# Antibody Fv design against a bacterial ABC transporter substrate-binding protein

Target sequence: GNLKGVKVAFLYIDYPFGQEPLGILKTLAQKEGFDLQLFPYPLPGNDQTSAWTQIRRLNPDWIVSWSFSNMHVIALREMRRNGIPVEKYIA

Starting Fv, numbered sequentially along each chain: VH: EVQLQQSGAELVKAGASVKLSCPASGLTSKNYHMHWVKQRPEQGLEWIGRIQMKIELEKFDPKFQGKATITADTSSNTAYLQLSSLTSEDTAVYYCAREYANAMDYWGQGTTLTVSS VL: DIQMTQSSSSFSVSLGDRVTITCKATEDLKDKLAWYQQKPGSAPRLLISGADELETGVPSRFSGSGSGKDYTLSITSLQTEDVATYYCQQYKSAVATFGGGTKLEIK

Predicted complex (target, then binder):
């Protein structure tokens, strides 16, 4: 679809695994025209507080997440704490 | 403490090119945008463009396409603005400014560019 | 792209005044609006982001309000150090734009 002007937050574990989609996301952002914003969090992935504070300030249209499965549980908890609709989250 | 220490003033002949630098210190991450902003004498602020310092994804105001090139050296945490085919309209102060997911919260001191004929 | 209009280019003000500076956008910004202060010879300084979020270290006499296309910067009890030019800036788009600026001058 047309993603021109859409704000997309990429939430990821700051580790080589979590960083793997960056090249593809950069290419897609250039091609589709969406505004890509990056939100890493540190190992072991249980402390996502700083990332979510910044995501709340950004108020993105979509949040794309790349992490190990247990970290998505933490992300959903943080989303609830920050008042962000779960519908924006794409794992 | 975050500091953006912009390169010194430039006096450049019309028709030439110039490359301005914005090394950043005090940042623990390369995950941010560096913006470039133009201000002509006694005039307002004009946004030129930005670059994402970690992945080198750039965006420009259409009116500066072909005039401005924004690059980064991620190893030195430095952004650059190159201006080509200089005219008197390019005489201005050029600011770099850091942004992380919000507004531009840290600004350099500005670099004065004077274009002579 | 999104155009930003500050309807007044300058205000003559007195110390202690309440000052209101307005900014209008050509489309809904969804509160992605910042205010900057610039004093002569200095770089701009971020005052407010997200339309109403005061940056750390900015005096509480500054406040932001508005939504949609219409935004306001207010200064209560104007002080001498507040004499400056104020710019709004939208960051809803990846292509940012500034308003034309509003300069405060002491009567």
């Amino acid at each position: 679809g047309n993603l021109k002007g859409v704000k997309v937050a990429f939430l990821y574990i700051d580790y080589p695994f979590g960083q793997e989609p960056l090249g593809i996301l950069k290419t897609l952002a250039q091609k589709e025209g969406f505004d890509l914003q990056l939100f890493p969090y540190p190992l072991p992935g249980n402390d996502q507080t700083s990332a979510w504070t910044q995501i709340r300030r950004l108020n993105p249209d979509w949040i794309v997440s790349w992490s190990f499965s247990n970290m998505h549980v933490i992300a959903l908890r943080e989303m609830r704490r920050n008042g962000i609709p779960v519908e924006k989250y794409i794992a | 403490e975050v500091q953006l220490q912009q390169s010194g003033a430039e006096l450049v002949k019309a028709g030439a090119s110039v490359k301005l630098s914005c090394p950043a210190s005090g940042l623990t991450s390369k995950n941010y945008h560096m913006h470039w902003v133009k201000q002509r004498p006694e005039q307002g602020l004009e946004w030129i463009g930005r670059i994402q310092m970690k992945i080198e994804l750039e965006k420009f105001d259409p009116k500066f396409q072909g005039k401005a090139t924004i690059t980064a050296d991620t190893s030195s945490n430095t952004a650059y603005l190159q201006l080509s085919s200089l005219t008197s309209e390019d005489t201005a102060v050029y600011y770099c400014a850091r942004e992380y997911a919000n507004a531009m919260d840290y600004w350099g001191q500005g670099t004065t560019l004077t274009v002579s004929s | 792209d999104i155009q930003m209009t500050q309807s007044s280019s300058s205000f003559s003000v007195s110390l202690g005044d309440r000052v209101t500076i307005t900014c209008k956008a050509t489309e809904d910004l969804k509160d992605k609006l910042a205010w900057y202060q610039q004093k002569p010879g200095s770089a701009p300084r971020l005052l407010i982001s997200g339309a109403d979020e005061l940056e750390t270290g900015v005096p509480s006499r500054f406040s932001g309000s508005g939504s949609g296309k219409d935004y306001t910067l207010s200064i209560t009890s104007l002080q001498t150090e507040d004499v400056a030019t104020y710019y709004c800036q939208q960051y809803k788009s990846a292509v940012a734009t500034f308003g034309g600026g509003t300069k405060l001058e002491i009567k």

Every structure here, and every gain, loss or tie, is computed rather than measured.

## CDR-H1, CDR-L3 and CDR-H2

Q: Heavy-chain N31 rests against target L38 and hydrogen-bonds to its backbone. Is N31R predicted to strengthen or weaken binding?

A: To weaken it, so the starting Fv remains the working design. Arginine reaches target P40 instead, probably too long to keep asparagine's close hydrogen bond.

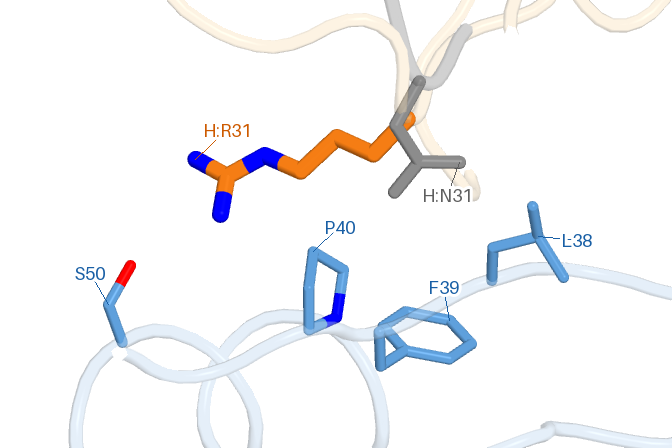
Heavy-chain N31R near target L38 and P40, with the old side chain gray, the new one orange and target residues blue. In every panel, a dashed line is a polar contact in that particular model; the description keeps to bonds found in a majority of the models.

Q: Light-chain S93 makes no steady target contact. Does S93N affect predicted binding?

A: It doesn't appear to. Asparagine only grazes target K7, and the mutation is dropped.

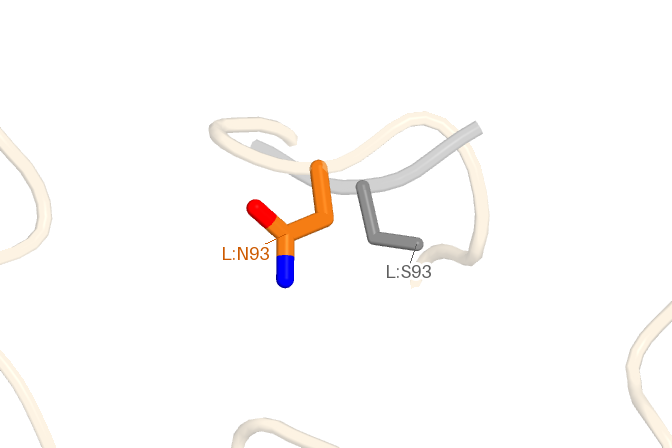
Light-chain S93N, with no target residue close enough to draw.

Q: Heavy-chain I55 lies against target K26 and L38, and its backbone hydrogen-bonds to K26. Is I55P a predicted downgrade?

A: Yes, a large one, and it is discarded. The variant cannot be placed reliably on the target. Proline's rigid ring may distort the loop.

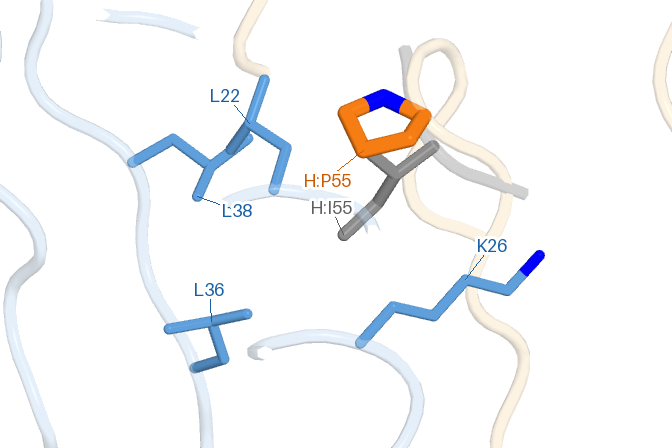
Heavy-chain I55P laid onto the earlier pose, near target K26 and L38.

Q: Heavy-chain H33 skims target L36 and Q37, while heavy-chain L57 contacts target K26, Q30 and L36. How does H33K+L57I affect the modelled bound state?

A: It is essentially unaltered, and neither mutation is kept. Lysine forms a salt bridge with target D35, but isoleucine loses target L36 and some light-chain hydrogen bonds disappear. Gains and losses may cancel.

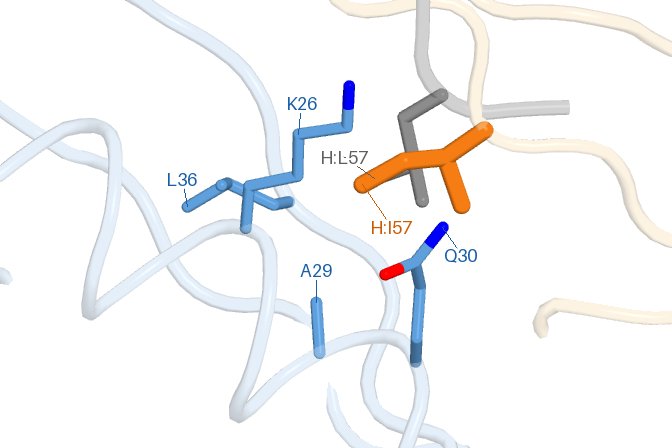
Heavy-chain L57I beside target K26, Q30 and L36.

Q: Heavy-chain K54 brushes target Y12, L22 and L38. Does K54R hurt or help predicted binding?

A: Neither, so lysine stays. Arginine hydrogen-bonds to target Y12 and pairs with target D14. Light-chain Y91 meanwhile loses its bond to target K7, perhaps offsetting the gain.

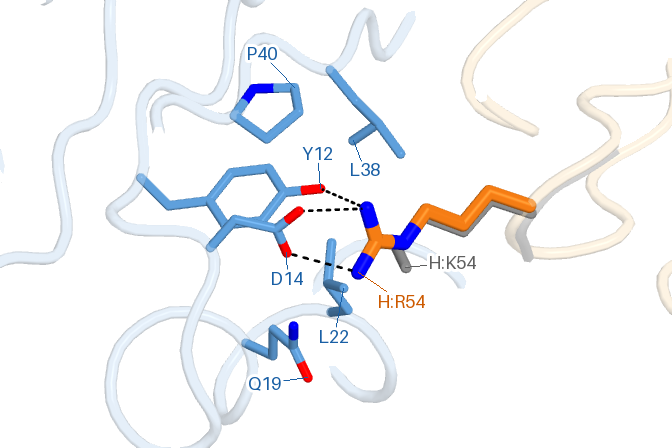
Heavy-chain K54R near target Y12 and D14.

## Around target L58 and F39

Q: Light-chain K32, in CDR-L1, contacts target K7 and N59 and hydrogen-bonds to the target backbone at L58 and N59. Is K32N predicted to strengthen or weaken binding?

A: Neither, and it is set aside. The shorter asparagine only skims target K7, R57 and L58, and light-chain E55 loses its salt bridge to target R57. These losses leave the tie unexplained.

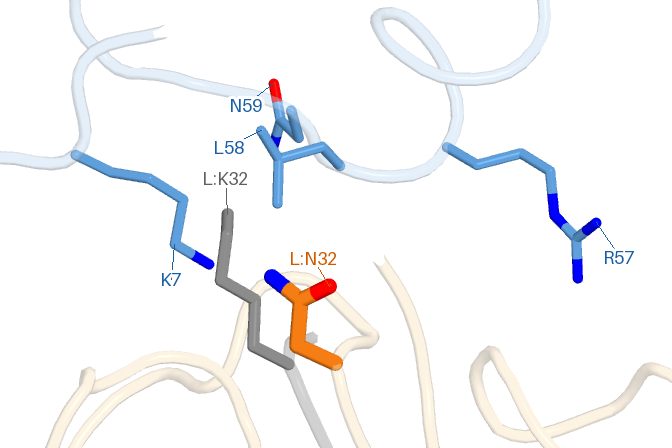
Light-chain K32N near target K7, R57 and L58.

Q: Heavy-chain N31 bonds to target L38, and Y100, in CDR-H3, leans on target F39 and Q54. Does heavy-chain N31R+Y100F affect predicted binding?

A: It seems to: binding weakens sharply, and both are discarded. Arginine again trades target L38 for P40, while phenylalanine retains only target Q54. N31R alone does less harm, suggesting that losing tyrosine's hydroxyl adds a cost in this pairing.

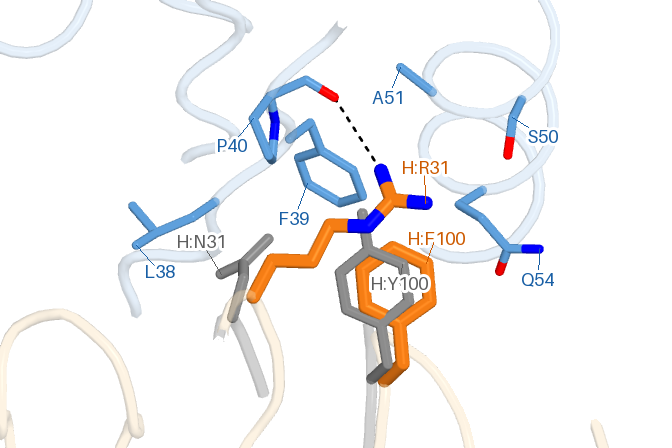
Heavy-chain N31R+Y100F near target L38, F39, P40 and Q54.

Q: Light-chain K32 sits against target K7 and N59, bonding to the backbone of target L58 and N59. Is K32Y a predicted downgrade?

A: No, an upgrade, and it joins the working design. Tyrosine preserves the backbone bonds and lies against target K7 and L58. A large, neutral side chain plausibly covers this patch without bringing positive charge near target K7 and R57.

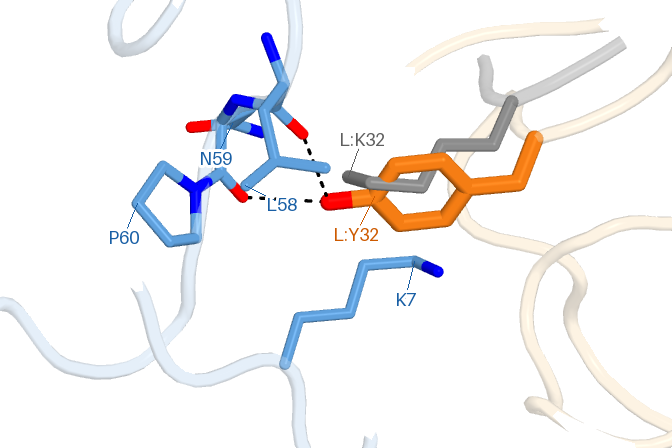
Light-chain K32Y beside target K7, L58 and N59.

Q: Light-chain Y32 now holds those contacts with target K7, L58 and N59. How does Y32L affect the modelled bound state?

A: It is about unchanged, and tyrosine stays. Leucine touches the patch only lightly and lacks the hydrogen bonds. Neutral bulk may therefore matter more than those bonds.

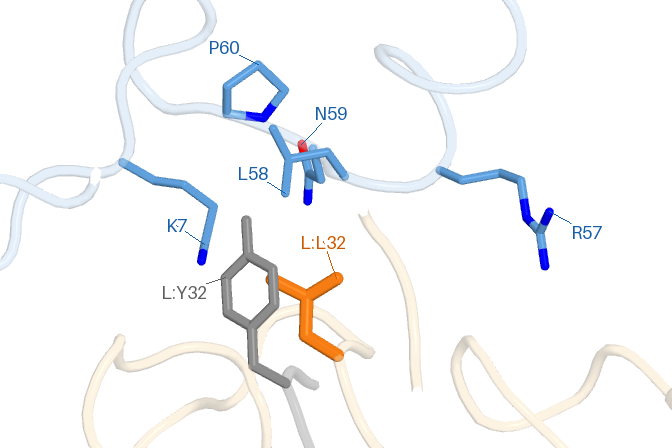
Light-chain Y32L near target K7, L58 and N59.

## CDR-H3 and its neighbouring loops

Q: Heavy-chain Y100 meets target F39 and Q54. Does Y100H hurt or help predicted binding?

A: Neither, so Y100 remains. Histidine hydrogen-bonds to target Q54, suggesting that another polar ring can stand in.

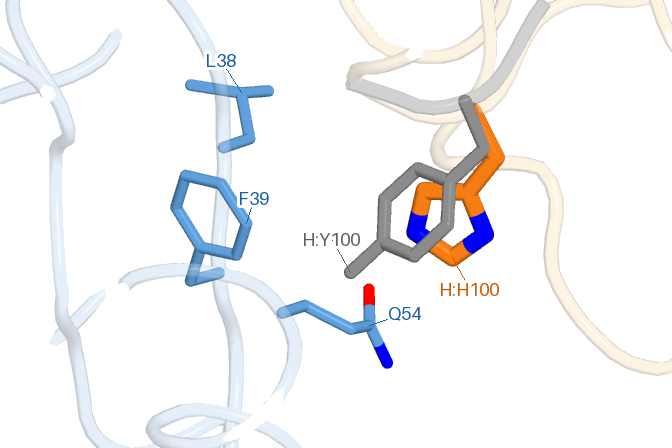
Heavy-chain Y100H near target F39 and Q54.

Q: Heavy-chain N102 presses against target R57. Is N102A predicted to strengthen or weaken binding?

A: To strengthen it, and the working design adopts it. Alanine scarcely reaches target R57, while light-chain K92 gains contact with target G5. Removing the amide may let the surfaces settle together, though the contacts give no clear explanation.

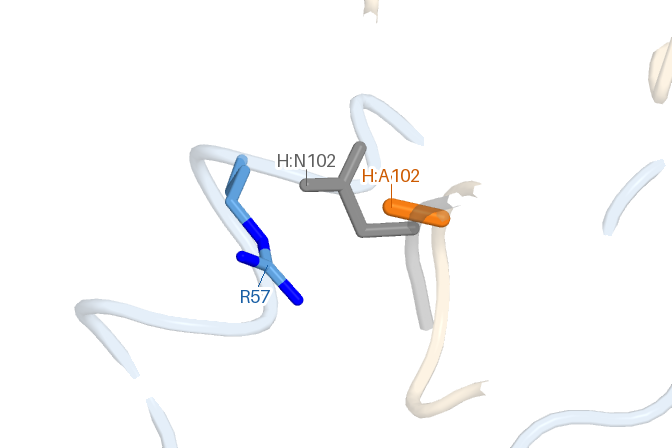
Heavy-chain N102A beside target R57.

Q: Heavy-chain Y100 contacts target Q54. Light-chain K92 touches target G5, and its backbone bonds to target K7. Does heavy-chain Y100K+light-chain K92W affect predicted binding?

A: It seems to: binding weakens greatly, and neither is retained. Lysine finds no steady partner. Tryptophan keeps the backbone bond but shifts onto target K7, which loses its contacts with light-chain Y32 and Y91. The missing ring, the added bulk or both could be responsible.

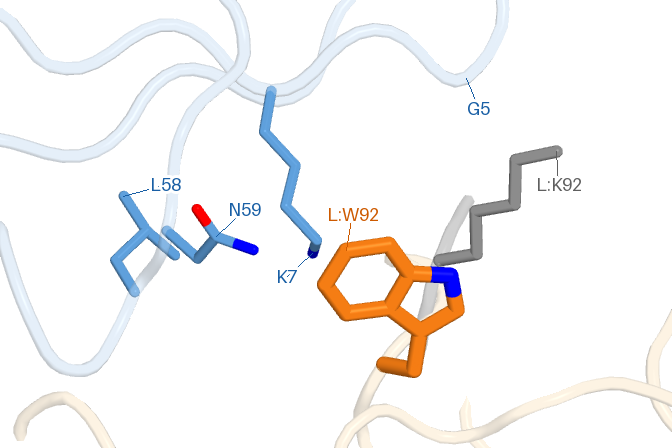
Light-chain K92W near target G5 and K7.

Q: Heavy-chain A102 just brushes target R57. Is A102T a predicted downgrade?

A: No, a lateral move, so alanine stays. Threonine rests against target R57 and light-chain E55 regains its salt bridge there, but light-chain Y32 loses its bond to target L58. Either compact side chain seems to fit.

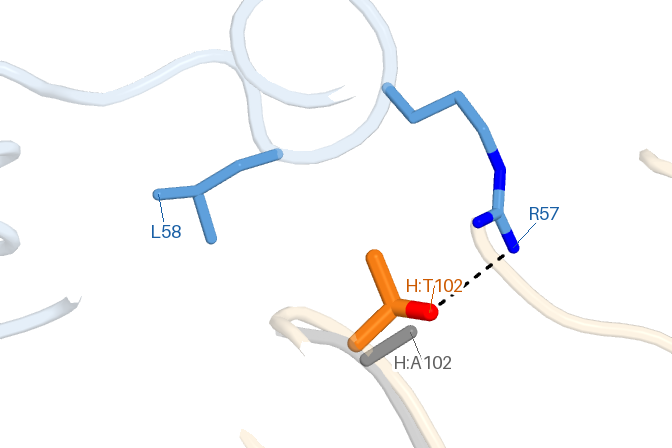
Heavy-chain A102T near target R57 and L58.

Q: Heavy-chain E56 grazes target K26, and heavy-chain A101 touches target F39. How does E56G+A101V affect the modelled bound state?

A: It is stabilised, and both mutations enter the working design. Valine spans target F39, R57 and L58, plausibly filling a hydrophobic gap. Glycine remains marginal to target K26 but may relax CDR-H2, where heavy-chain L57 now reaches target A29. Neither mutation can be credited alone.

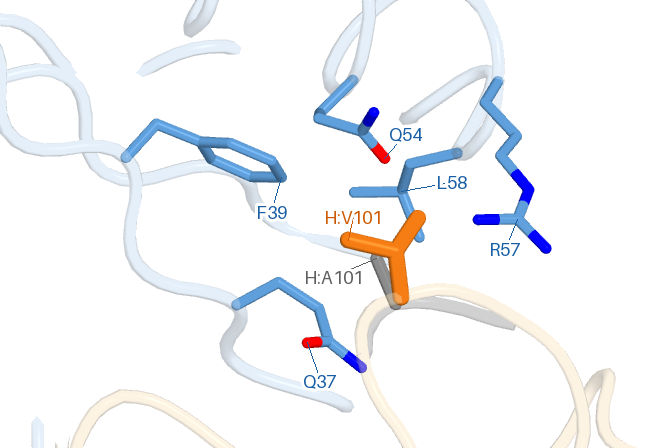
Heavy-chain A101V among target F39, R57 and L58.

## Around target K26 and Q37

Q: Heavy-chain Q52 skims target L38. Heavy-chain I55 nestles against target L22 and L38, its backbone bonded to target K26. Does Q52P+I55L hurt or help predicted binding?

A: It hurts badly, and both are dropped. Proline makes no steady contact. Leucine keeps the backbone bond and target L38 but swaps target L22 for L36, while heavy-chain L57 loses target A29 and L36. Either mutation might reshape the loop.

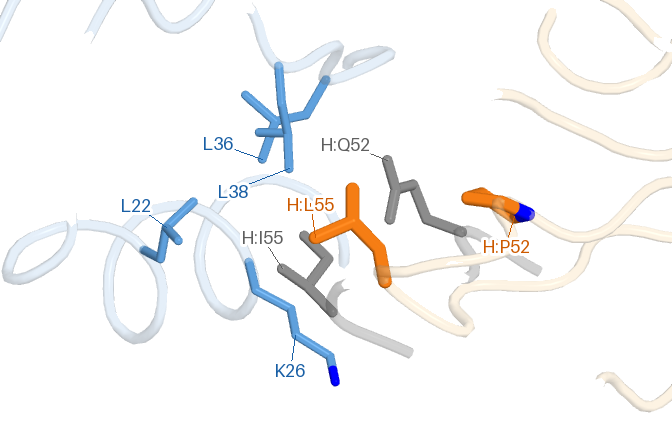
Heavy-chain Q52P+I55L near target L22, K26, L36 and L38.

Q: Heavy-chain G56 lies at the fringe of target K26, and heavy-chain E99 at that of target Q37. Is G56S+E99N predicted to strengthen or weaken binding?

A: Neither, and the working design stands. Serine still only grazes target K26, asparagine has no steady partner, and heavy-chain V101 loses target L58. Both mutated positions seem peripheral.

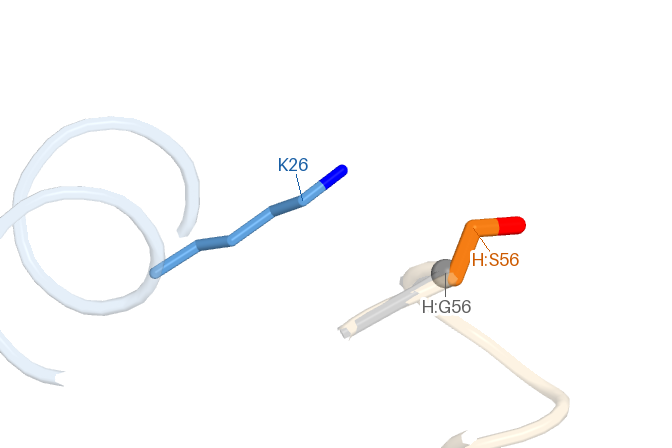
Heavy-chain G56S beside target K26.

## What this target wants

The best design carries light-chain K32Y and heavy-chain E56G+A101V+N102A. It is predicted to bind far better than the start, with a confidently modelled interface.

Final sequence: VH: EVQLQQSGAELVKAGASVKLSCPASGLTSKNYHMHWVKQRPEQGLEWIGRIQMKIGLEKFDPKFQGKATITADTSSNTAYLQLSSLTSEDTAVYYCAREYVAAMDYWGQGTTLTVSS VL: DIQMTQSSSSFSVSLGDRVTITCKATEDLKDYLAWYQQKPGSAPRLLISGADELETGVPSRFSGSGSGKDYTLSITSLQTEDVATYYCQQYKSAVATFGGGTKLEIK

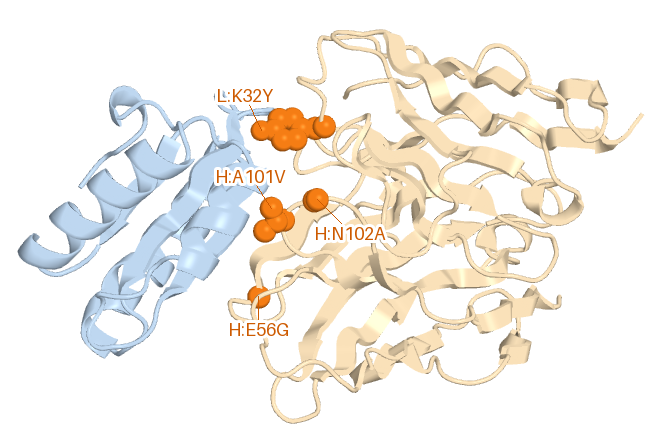
The final complex, with the target pale blue, the binder pale orange and side chains that differ from the start as orange spheres.

On the heavy chain, the predictions favor hydrophobic I55 and L57 against the target surface around L22, K26, L36 and L38, with a short hydrogen-bonding N31 at the backbone of target L38. CDR-H3 suits a polar ring at 100 facing target Q54 and a compact residue at 102. Valine at 101, adopted together with glycine at 56, covers target F39, R57 and L58.

On the light chain, they favor tyrosine at 32 near target K7 and L58, with leucine about as good. The backbones of light-chain Y91 and K92 hold target K7. Modelled salt bridges join heavy-chain R50 to target D35, light-chain E55 to target R57 and light-chain K30 to target D61, though these binder positions are never varied.

The predictions argue against heavy-chain N31R and I55P, and against the combinations containing heavy-chain Q52P, Y100F or Y100K. Variants that add salt bridges bring no predicted gain here, so judge each new contact alongside what is lost elsewhere.